# Designing a minibinder for a DUF6933 domain-containing protein from Bacillales

Target sequence: MITISCTKKLFEVSSFIEEQNDESIDELFKWHANIFRLERKNNLIVINNKTRYGFILFGVKKEHFKRFNEIFINSLVENLRAEGVEDSIISKYVSRIDHIKFAKTNDRSVIGSMVDVVKMTEIIVGKFLPIKEMNIVELNKNNNKCPVVKLNIFPNDYMKETLNNYFGPADLKG

Starting binder: MNFSEFLDYFNTYYLIKKGRIKSAIKFLEKNHPEYEKFTLEEKIEIAKEFAEIVEKEGGISFEDFL

Predicted complex (target, then binder):
Amino acid sequence: MITISCTKKLFEVSSFIEEQNDESIDELFKWHANIFRLERKNNLIVINNKTRYGFILFGVKKEHFKRFNEIFINSLVENLRAEGVEDSIISKYVSRIDHIKFAKTNDRSVIGSMVDVVKMTEIIVGKFLPIKEMNIVELNKNNNKCPVVKLNIFPNDYMKETLNNYFGPADLKG
Amino acid sequence: MNFSEFLDYFNTYYLIKKGRIKSAIKFLEKNHPEYEKFTLEEKIEIAKEFAEIVEKEGGISFEDFL
């Protein structure tokens, strides 16, 4: 099971059904999400609670929220592959995604990370290219190289280290 | 400046304009390990030069999105 803590704005747009947060679930399987407008489209930002690893989905529509598990998994897999995470490890993480629970936001620090990533994205899009011409995977890789004040490790490195420790062979866990 | 080059400098620009110099230095050291040999003062100056490159080459004003 994965929990995604959603802002009020995201609940309103998505029609997700709010559920209670389960405190027993490891923070590695918890994310925060928000929606933001850019180029007259709805766009989604998702950030991992533990690692602050994240990614953006451009141009999300009603049909995408109806099939959100597929959209979330496909984007997560694409971005993790681009980071060099082994397919076997990605598959083990994804196997925990049998149900996505949507809960209220509950972590100001993770919300702050979302705000920062959105601001960075707005600058890059406004300066460089329209969204349709952008390499979203490269944009997400860049965002995951940005230091987070609370962490001594970059989000991309922390996500890779954490996944390898959780799911990797014993000799990789060392 | 192409997109890849822009991204290399962009995180430095953002961190400098937010007043997060130590974070900008961490980013430079991760992506440019040759900088580890420089003094703290030299690293700060290098980080500021990267920020100036983004502003000059990119035509970006940080105030435009605050």

Every structure and outcome here is a computed prediction; no binding was measured.

## 1. F10M, R20F and I60L

The binder's Phe10 rests on target Met120, Ile123 and Ile124, Arg20 hydrogen-bonds to the target's Pro147 backbone, and Ile60 meets target Ile123 and Lys127. Is binding lost with these substitutions?

No, predicted binding is preserved, and the start remains the running best. Met10 gives up Ile123, Phe20 trades the hydrogen bond for target Val149, and Leu60 keeps both partners. Gains and losses may cancel.

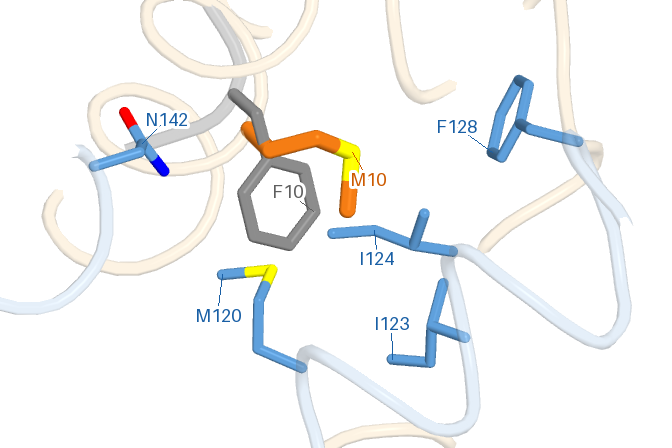
F10M beside target Met120, Ile123 and Ile124, with the old side chain gray, the new one orange and target residues blue. Each close-up shows one of several predicted models, with close polar atoms joined by dashes; the discussion ignores those that don't recur across predictions.

## 2. F10E, E57L and F65V

Binder Phe10 and Phe65 share target Ile123, while Glu57 has no regular partner. Could this candidate hold the target more tightly?

No, a much looser hold is predicted, with no reliable placement. Burying glutamate's charge among nonpolar side chains is a plausible cause.

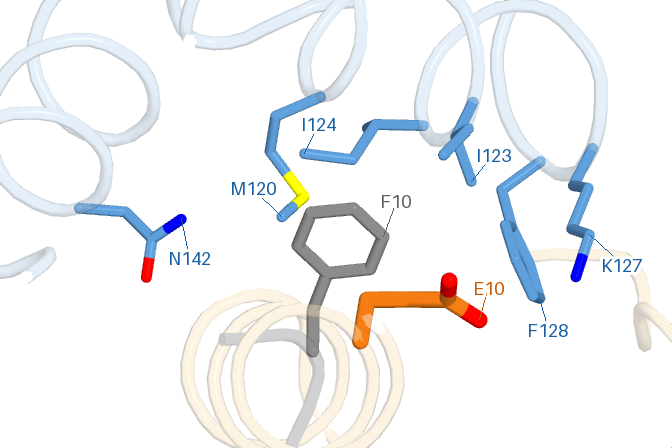
F10E near target Met120, Ile123 and Ile124.

## 3. F10Y, Y14P and F65Y

Alongside the same two phenylalanines, binder Tyr14 hydrogen-bonds to target Asp116 and contacts Met120 and Ile123. What happens to the bound state?

It is predicted to be strongly destabilised, leaving the arrangement uncertain. Proline cannot replace that hydrogen bond and may kink the first helix.

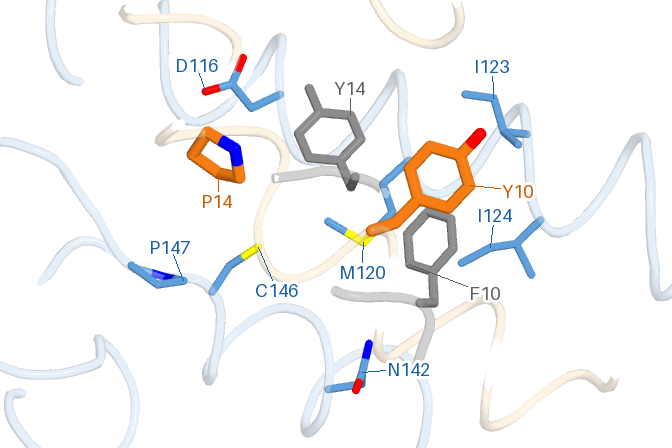
F10Y and Y14P near target Asp116, Met120 and Ile123.

## 4. F10I, N11F and F27Q

Next to Phe10, binder Asn11 hydrogen-bonds to target Asn142's side chain and backbone. Binder Phe27 covers target Lys145 and Pro147. Is affinity likely to rise or fall?

It is expected to fall, and no dependable complex emerges. Replacing a hydrogen-bonding group with a ring, and a packing ring with an amide, may mismatch both sites.

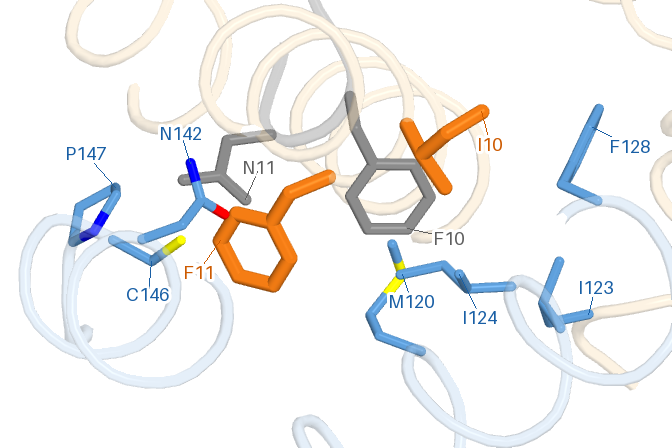
N11F and F10I near target Ile124 and Asn142.

## 5. F6I, F10P and K30L

Besides Phe10, this candidate replaces binder Phe6, on target Ile124 and Phe128, and Lys30, which contacts target Phe154 and forms a salt bridge with Asp157. Is binding lost?

Yes, predicted binding declines sharply, without a trustworthy pose. Proline probably disrupts the helix, and leucine cannot form the salt bridge.

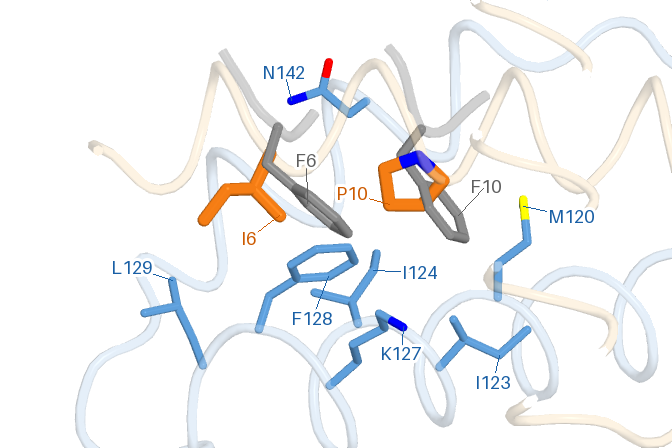
F10P and F6I near target Ile124 and Phe128.

## 6. L7Q, F10R and K26I

Binder Leu7 leans on target Asn142, Phe10 occupies its nonpolar patch, and Lys26 skims the target around Pro147 and Phe154. Could these substitutions tighten the hold?

No, the modelled hold is far looser and the placement unresolved. Arginine's bulk and charge may suit the patch poorly.

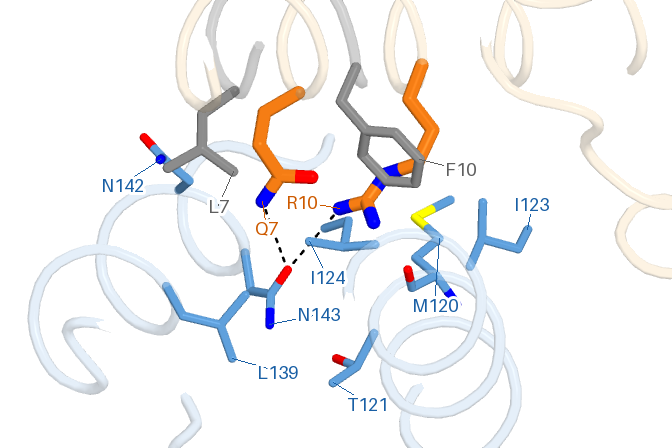
F10R and L7Q near target Met120, Ile124 and Asn142.

## 7. F3L, F10V and K18L

Binder Phe3 sits against target Ile124, Phe128 and Met134, adjoining Phe10's site; Lys18 lacks a consistent partner. How does the bound state respond?

The prediction is destabilisation, with no clear pose. Shrinking two rings together may leave the nonpolar surface underfilled.

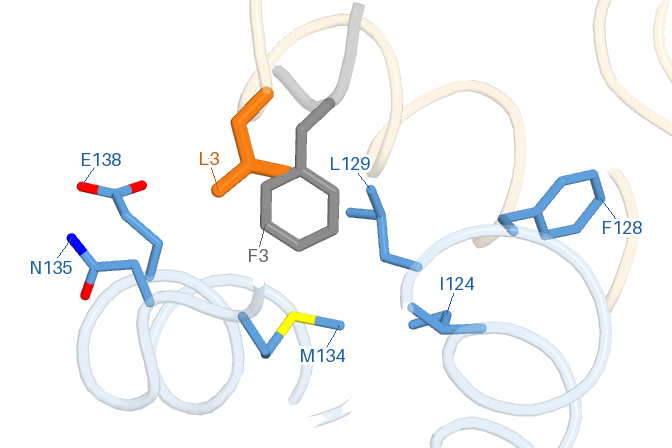
F3L near target Ile124, Phe128 and Met134.

## 8. F6V, L7H and F27W

Binder Phe6 contacts target Ile124 and Phe128, Leu7 meets Asn142, and Phe27 meets Lys145 and Pro147. Would you expect affinity to be gained or lost?

A loss is predicted, and the binding geometry is uncertain. Valine may be too short or tryptophan too large, but the effects cannot be separated.

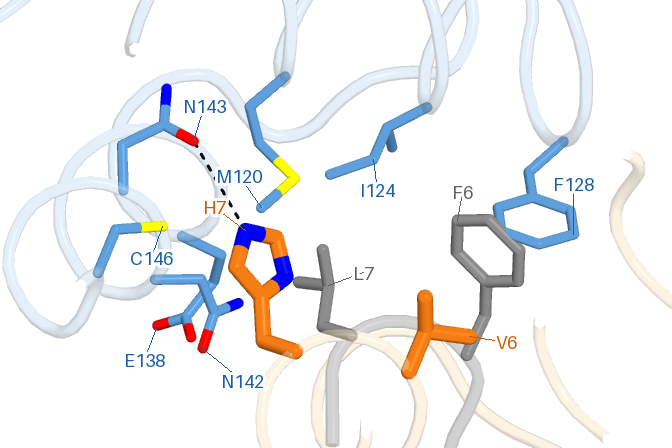
L7H and F6V near target Ile124, Phe128 and Asn142.

## 9. Y35K, E36Q and I60L

Binder Tyr35 and Glu36 make no lasting target contact; Ile60 lies in a loop against target Ile123 and Lys127. Does binding suffer?

No, predicted binding improves, and this candidate becomes the running best. Leu60 keeps both partners and adds target Phe128, while Lys35 and Gln36 stay off the interface. Leucine's branching may fit better, although I60L also appeared in the neutral first candidate and cannot take sole credit.

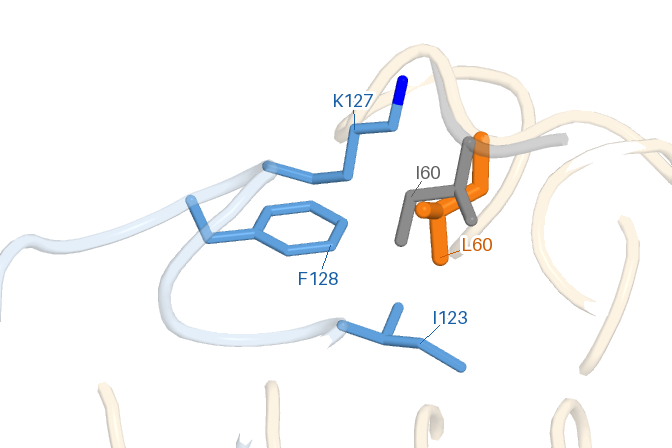
I60L beside target Ile123, Lys127 and Phe128.

## 10. D8H, S23N and D64E

Binder Asp8 grazes target Asn142, and Ser23 contacts Pro147. Binder Asp64 packs and pairs with target Lys127, while its backbone hydrogen-bonds to Lys119. Could this candidate grip more tightly?

No, a looser grip is predicted. His8 makes only glancing contacts and Asn23 retains Pro147. Glu64 keeps just the salt bridge, and binder Arg20 loses its bond to Pro147. The two missing hydrogen bonds may explain the decline.

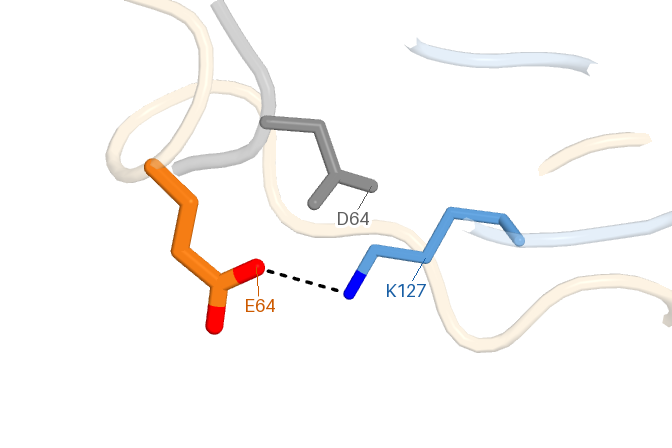
D64E beside target Lys127.

## 11. F10N, F27L and G58A

Binder Phe10 still covers target Met120, Ile123 and Ile124, Phe27 covers Lys145 and Pro147, and Gly58 brushes Lys127 and Phe128. How would you characterise the impact on the bound state?

Its predicted stability is about unaltered, so the running best stands. Asn10 hydrogen-bonds to Met120's backbone and retains both isoleucines, Leu27 keeps only Pro147, and Ala58 meets Lys127. The new bond may offset lost packing, so a ring at position 10 appears not to be essential.

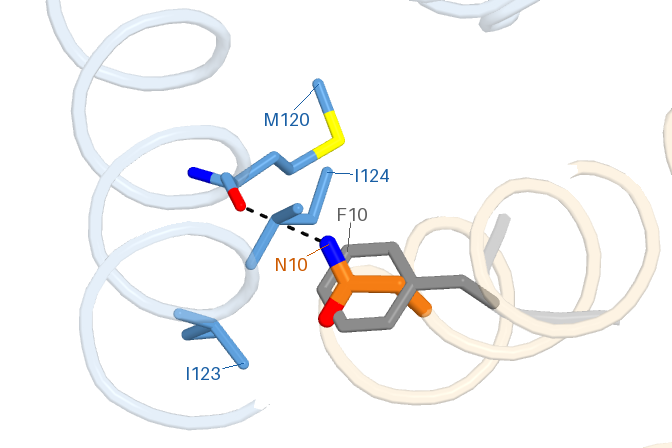
F10N beside target Met120, Ile123 and Ile124.

## 12. F10M, K26Q and F65L

Phe10 changes with two peripheral binder residues: Lys26, near target Phe154, and Phe65, now only grazing Lys119 and Ile123. Is a gain or loss of affinity likelier?

The model points to a loss and offers no reliable pose. Methionine was tolerated in the first candidate, so the accompanying changes may matter, but the contacts do not explain how.

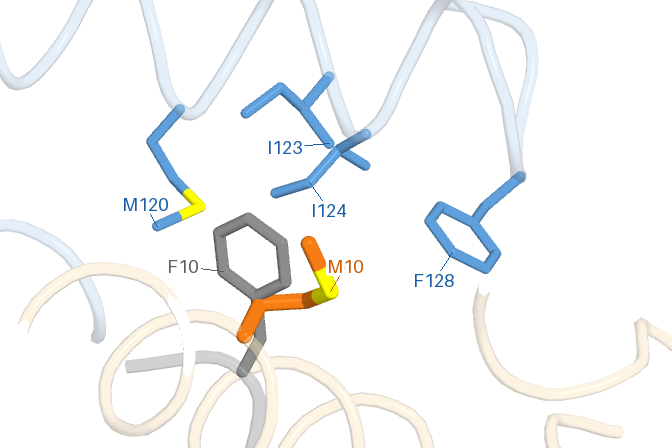
F10M near target Met120, Ile123 and Ile124.

## 13. N11S, K30R and H32Y

Binder Asn11 bonds twice to target Asn142, Lys30 engages Phe154 and Asp157, and His32 has no stable partner. Is binding lost here?

No, predicted binding strengthens, giving a new running best. Ser11 keeps one bond to Asn142, and Tyr32 remains unengaged. Arg30 retains both partners and hydrogen-bonds to target Asn156, plausibly because its broad charged tip offers more donors. Elsewhere, binder Asp8 pairs with target Lys145 and Phe10 reaches Phe128, while Leu15 loses its packing on Cys146 and Pro147.

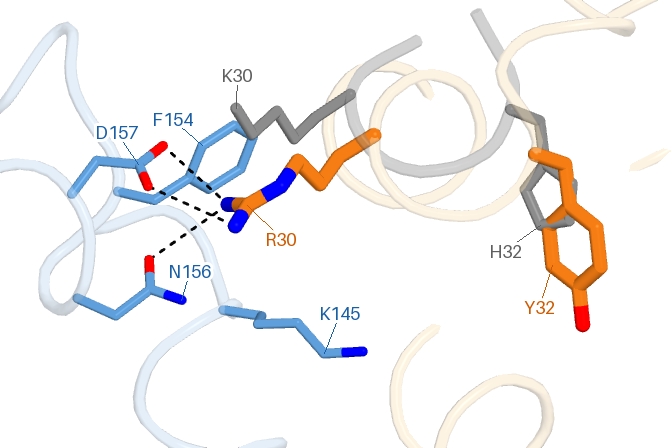
K30R and H32Y, with target Phe154, Asn156 and Asp157.

## 14. Y14F, R30D and F65K

Binder Tyr14 bonds to target Asp116, Arg30 engages Phe154, Asn156 and Asp157, and Phe65 skims Lys119 and Ile123. Could these substitutions give a firmer hold?

No, the computed hold is much weaker, with no settled placement. Phe14 lacks the hydroxyl for Asp116, and Asp30 would probably repel Asp157.

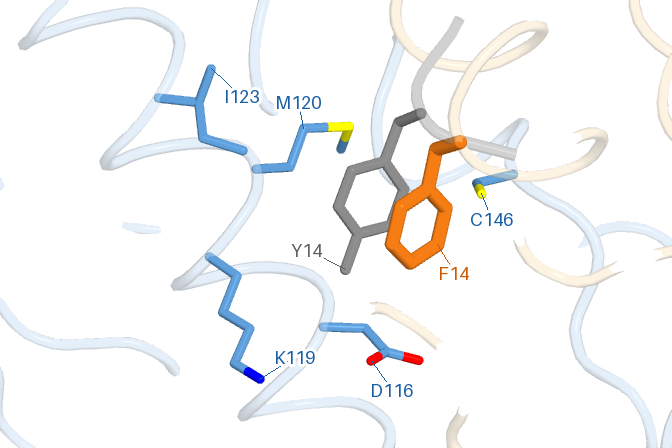
Y14F near target Asp116, Lys119 and Met120.

## 15. R30K, V54A and D64K

Besides Arg30 with its three partners, this candidate alters binder Val54, on target Phe128, and Asp64, whose backbone bonds to Lys119. What becomes of the bound state?

It is greatly destabilised in the prediction. Lys30 keeps the salt bridge but loses Asn156, Ala54 and Lys64 disengage, and binder Leu60 leaves Phe128. Lysine served at position 30 earlier, so the other substitutions probably contribute; Lys64 may be repelled by target Lys119 and Lys127.

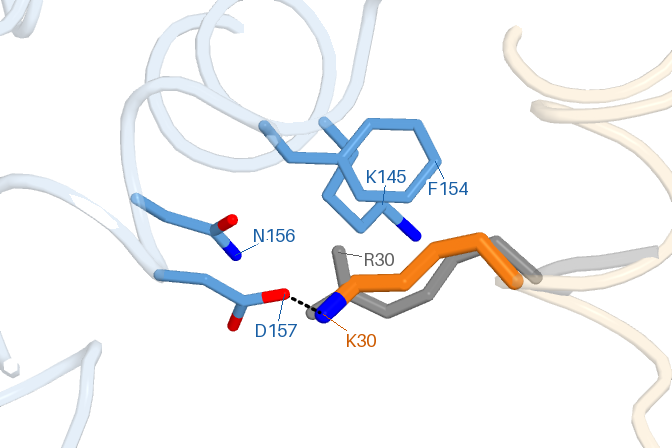
R30K beside target Phe154, Asn156 and Asp157.

## 16. F3M, R30V and E57D

Binder Phe3 now contacts target Leu129, Met134, Asn135 and Glu138, Arg30 pairs with Asp157, and Glu57 brushes Phe128. Which way is affinity likely to move?

A steep drop is expected, and the pose is uncertain. Valine cannot supply arginine's polar contacts, and methionine may cover less surface than the ring.

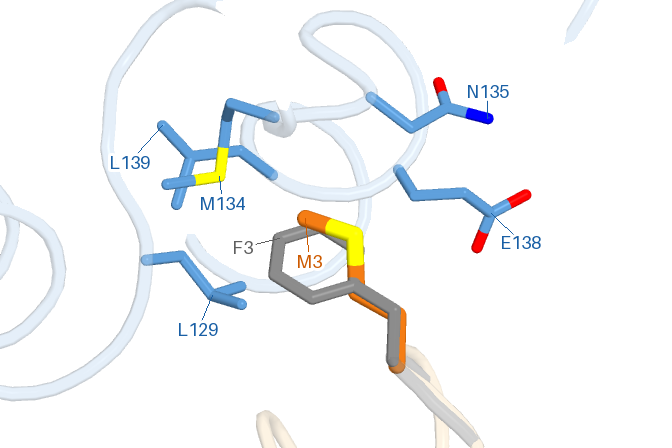
F3M near target Leu129, Met134, Asn135 and Glu138.

## 17. L7K, Y14I and R30I

Binder Leu7 contacts target Leu139 and Asn142, Tyr14 bonds to Asp116, and Arg30 pairs with Asp157. Does binding decline?

Yes, predicted binding falls a long way, with no credible placement. The isoleucines cannot bond to either aspartate, and Lys7 may bring charge into a partly nonpolar site.

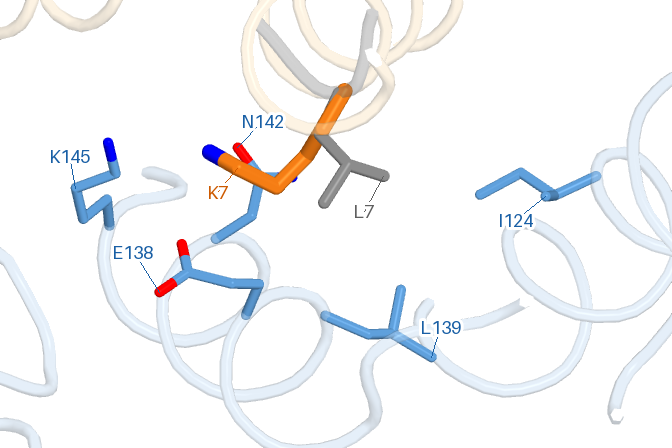
L7K, laid onto the earlier design's pose, near target Leu139 and Asn142.

## 18. T12V, L15F and F38Y

Binder Thr12 and Phe38 have no persistent target contacts, and Leu15 only just reaches target Pro147. Could this candidate hold on more tightly?

Yes, a tighter hold is predicted, and it becomes the running best. Phe15 covers target Cys146 and Pro147, while Val12 and Tyr38 remain off the interface. Binder Arg20 also gains a salt bridge to target Asp116. The larger ring plausibly fills a gap, though it was not tried alone.

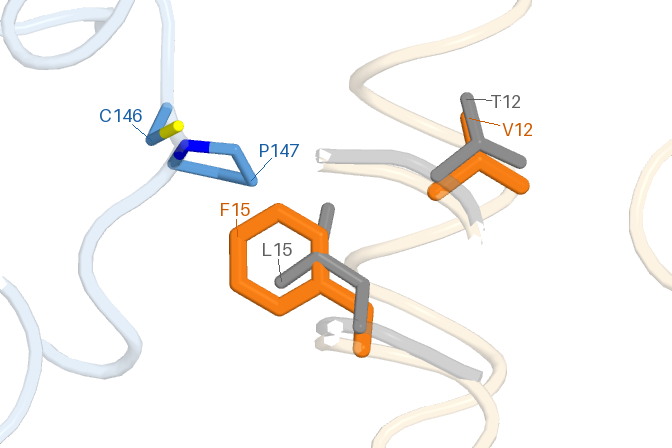
L15F and T12V, with target Cys146 and Pro147.

## 19. R20F, R30F and G58I

Binder Arg20 links target Asp116 and Pro147, Arg30 engages Phe154, Asn156 and Asp157, and Gly58 grazes Lys127 and Phe128. How is the bound state affected?

It is predicted to be far less stable. Phe20 disengages and Phe30 keeps only Phe154. Ile58 meets Lys127 and Phe128, but binder Phe10 and Leu60 lose Phe128. The added packing apparently cannot repay two salt bridges and their accompanying hydrogen bonds.

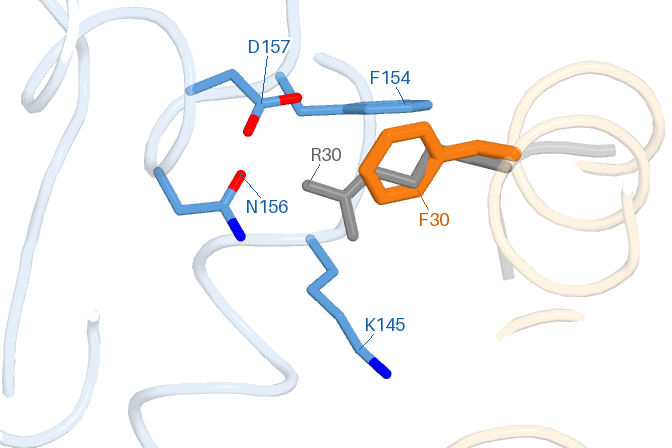
R30F beside target Phe154, Asn156 and Asp157.

## What this target wants

Candidate 18 is the overall best, with a confidently modelled interface and much better predicted binding than the start. It carries N11S, T12V, L15F, K30R, H32Y, Y35K, E36Q, F38Y and I60L.

Final binder: MNFSEFLDYFSVYYFIKKGRIKSAIKFLERNYPEKQKYTLEEKIEIAKEFAEIVEKEGGLSFEDFL

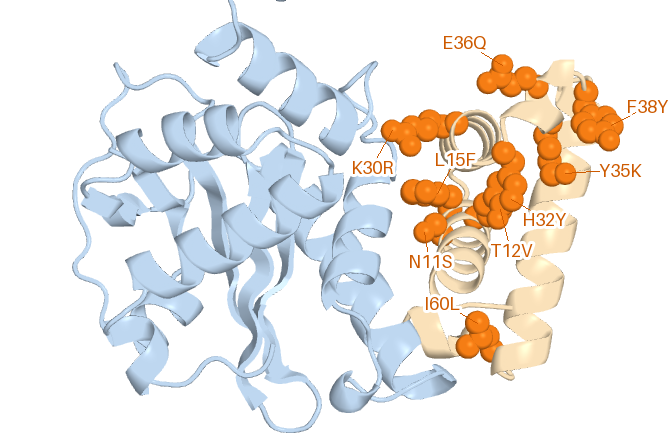
The final complex, with the target pale blue, the binder pale orange and side chains that differ from the start as orange spheres.

The predictions favor large nonpolar side chains at binder positions 3, 6, 7, 10 and 60, covering the target surface around Met120, Ile124, Phe128, Met134 and Leu139. Phenylalanine suits position 10, although methionine and asparagine were each tolerated in one combination. Binder Phe15 and Phe27 suit target Cys146 and Pro147.

Around this packing, they favor matched polar groups: binder Tyr14 and Arg20 for target Asp116, Arg30 for Asn156 and Asp157, a small hydrogen-bonding residue at 11 for Asn142, and aspartates at 8 and 64 for Lys145 and Lys127.

Since substitutions came in groups, the warnings are inferences. The predictions argue against proline in the first helix, charge at position 10, shrinking several packing residues together, and removing the positive charge at 30 or reversing the charge at 64.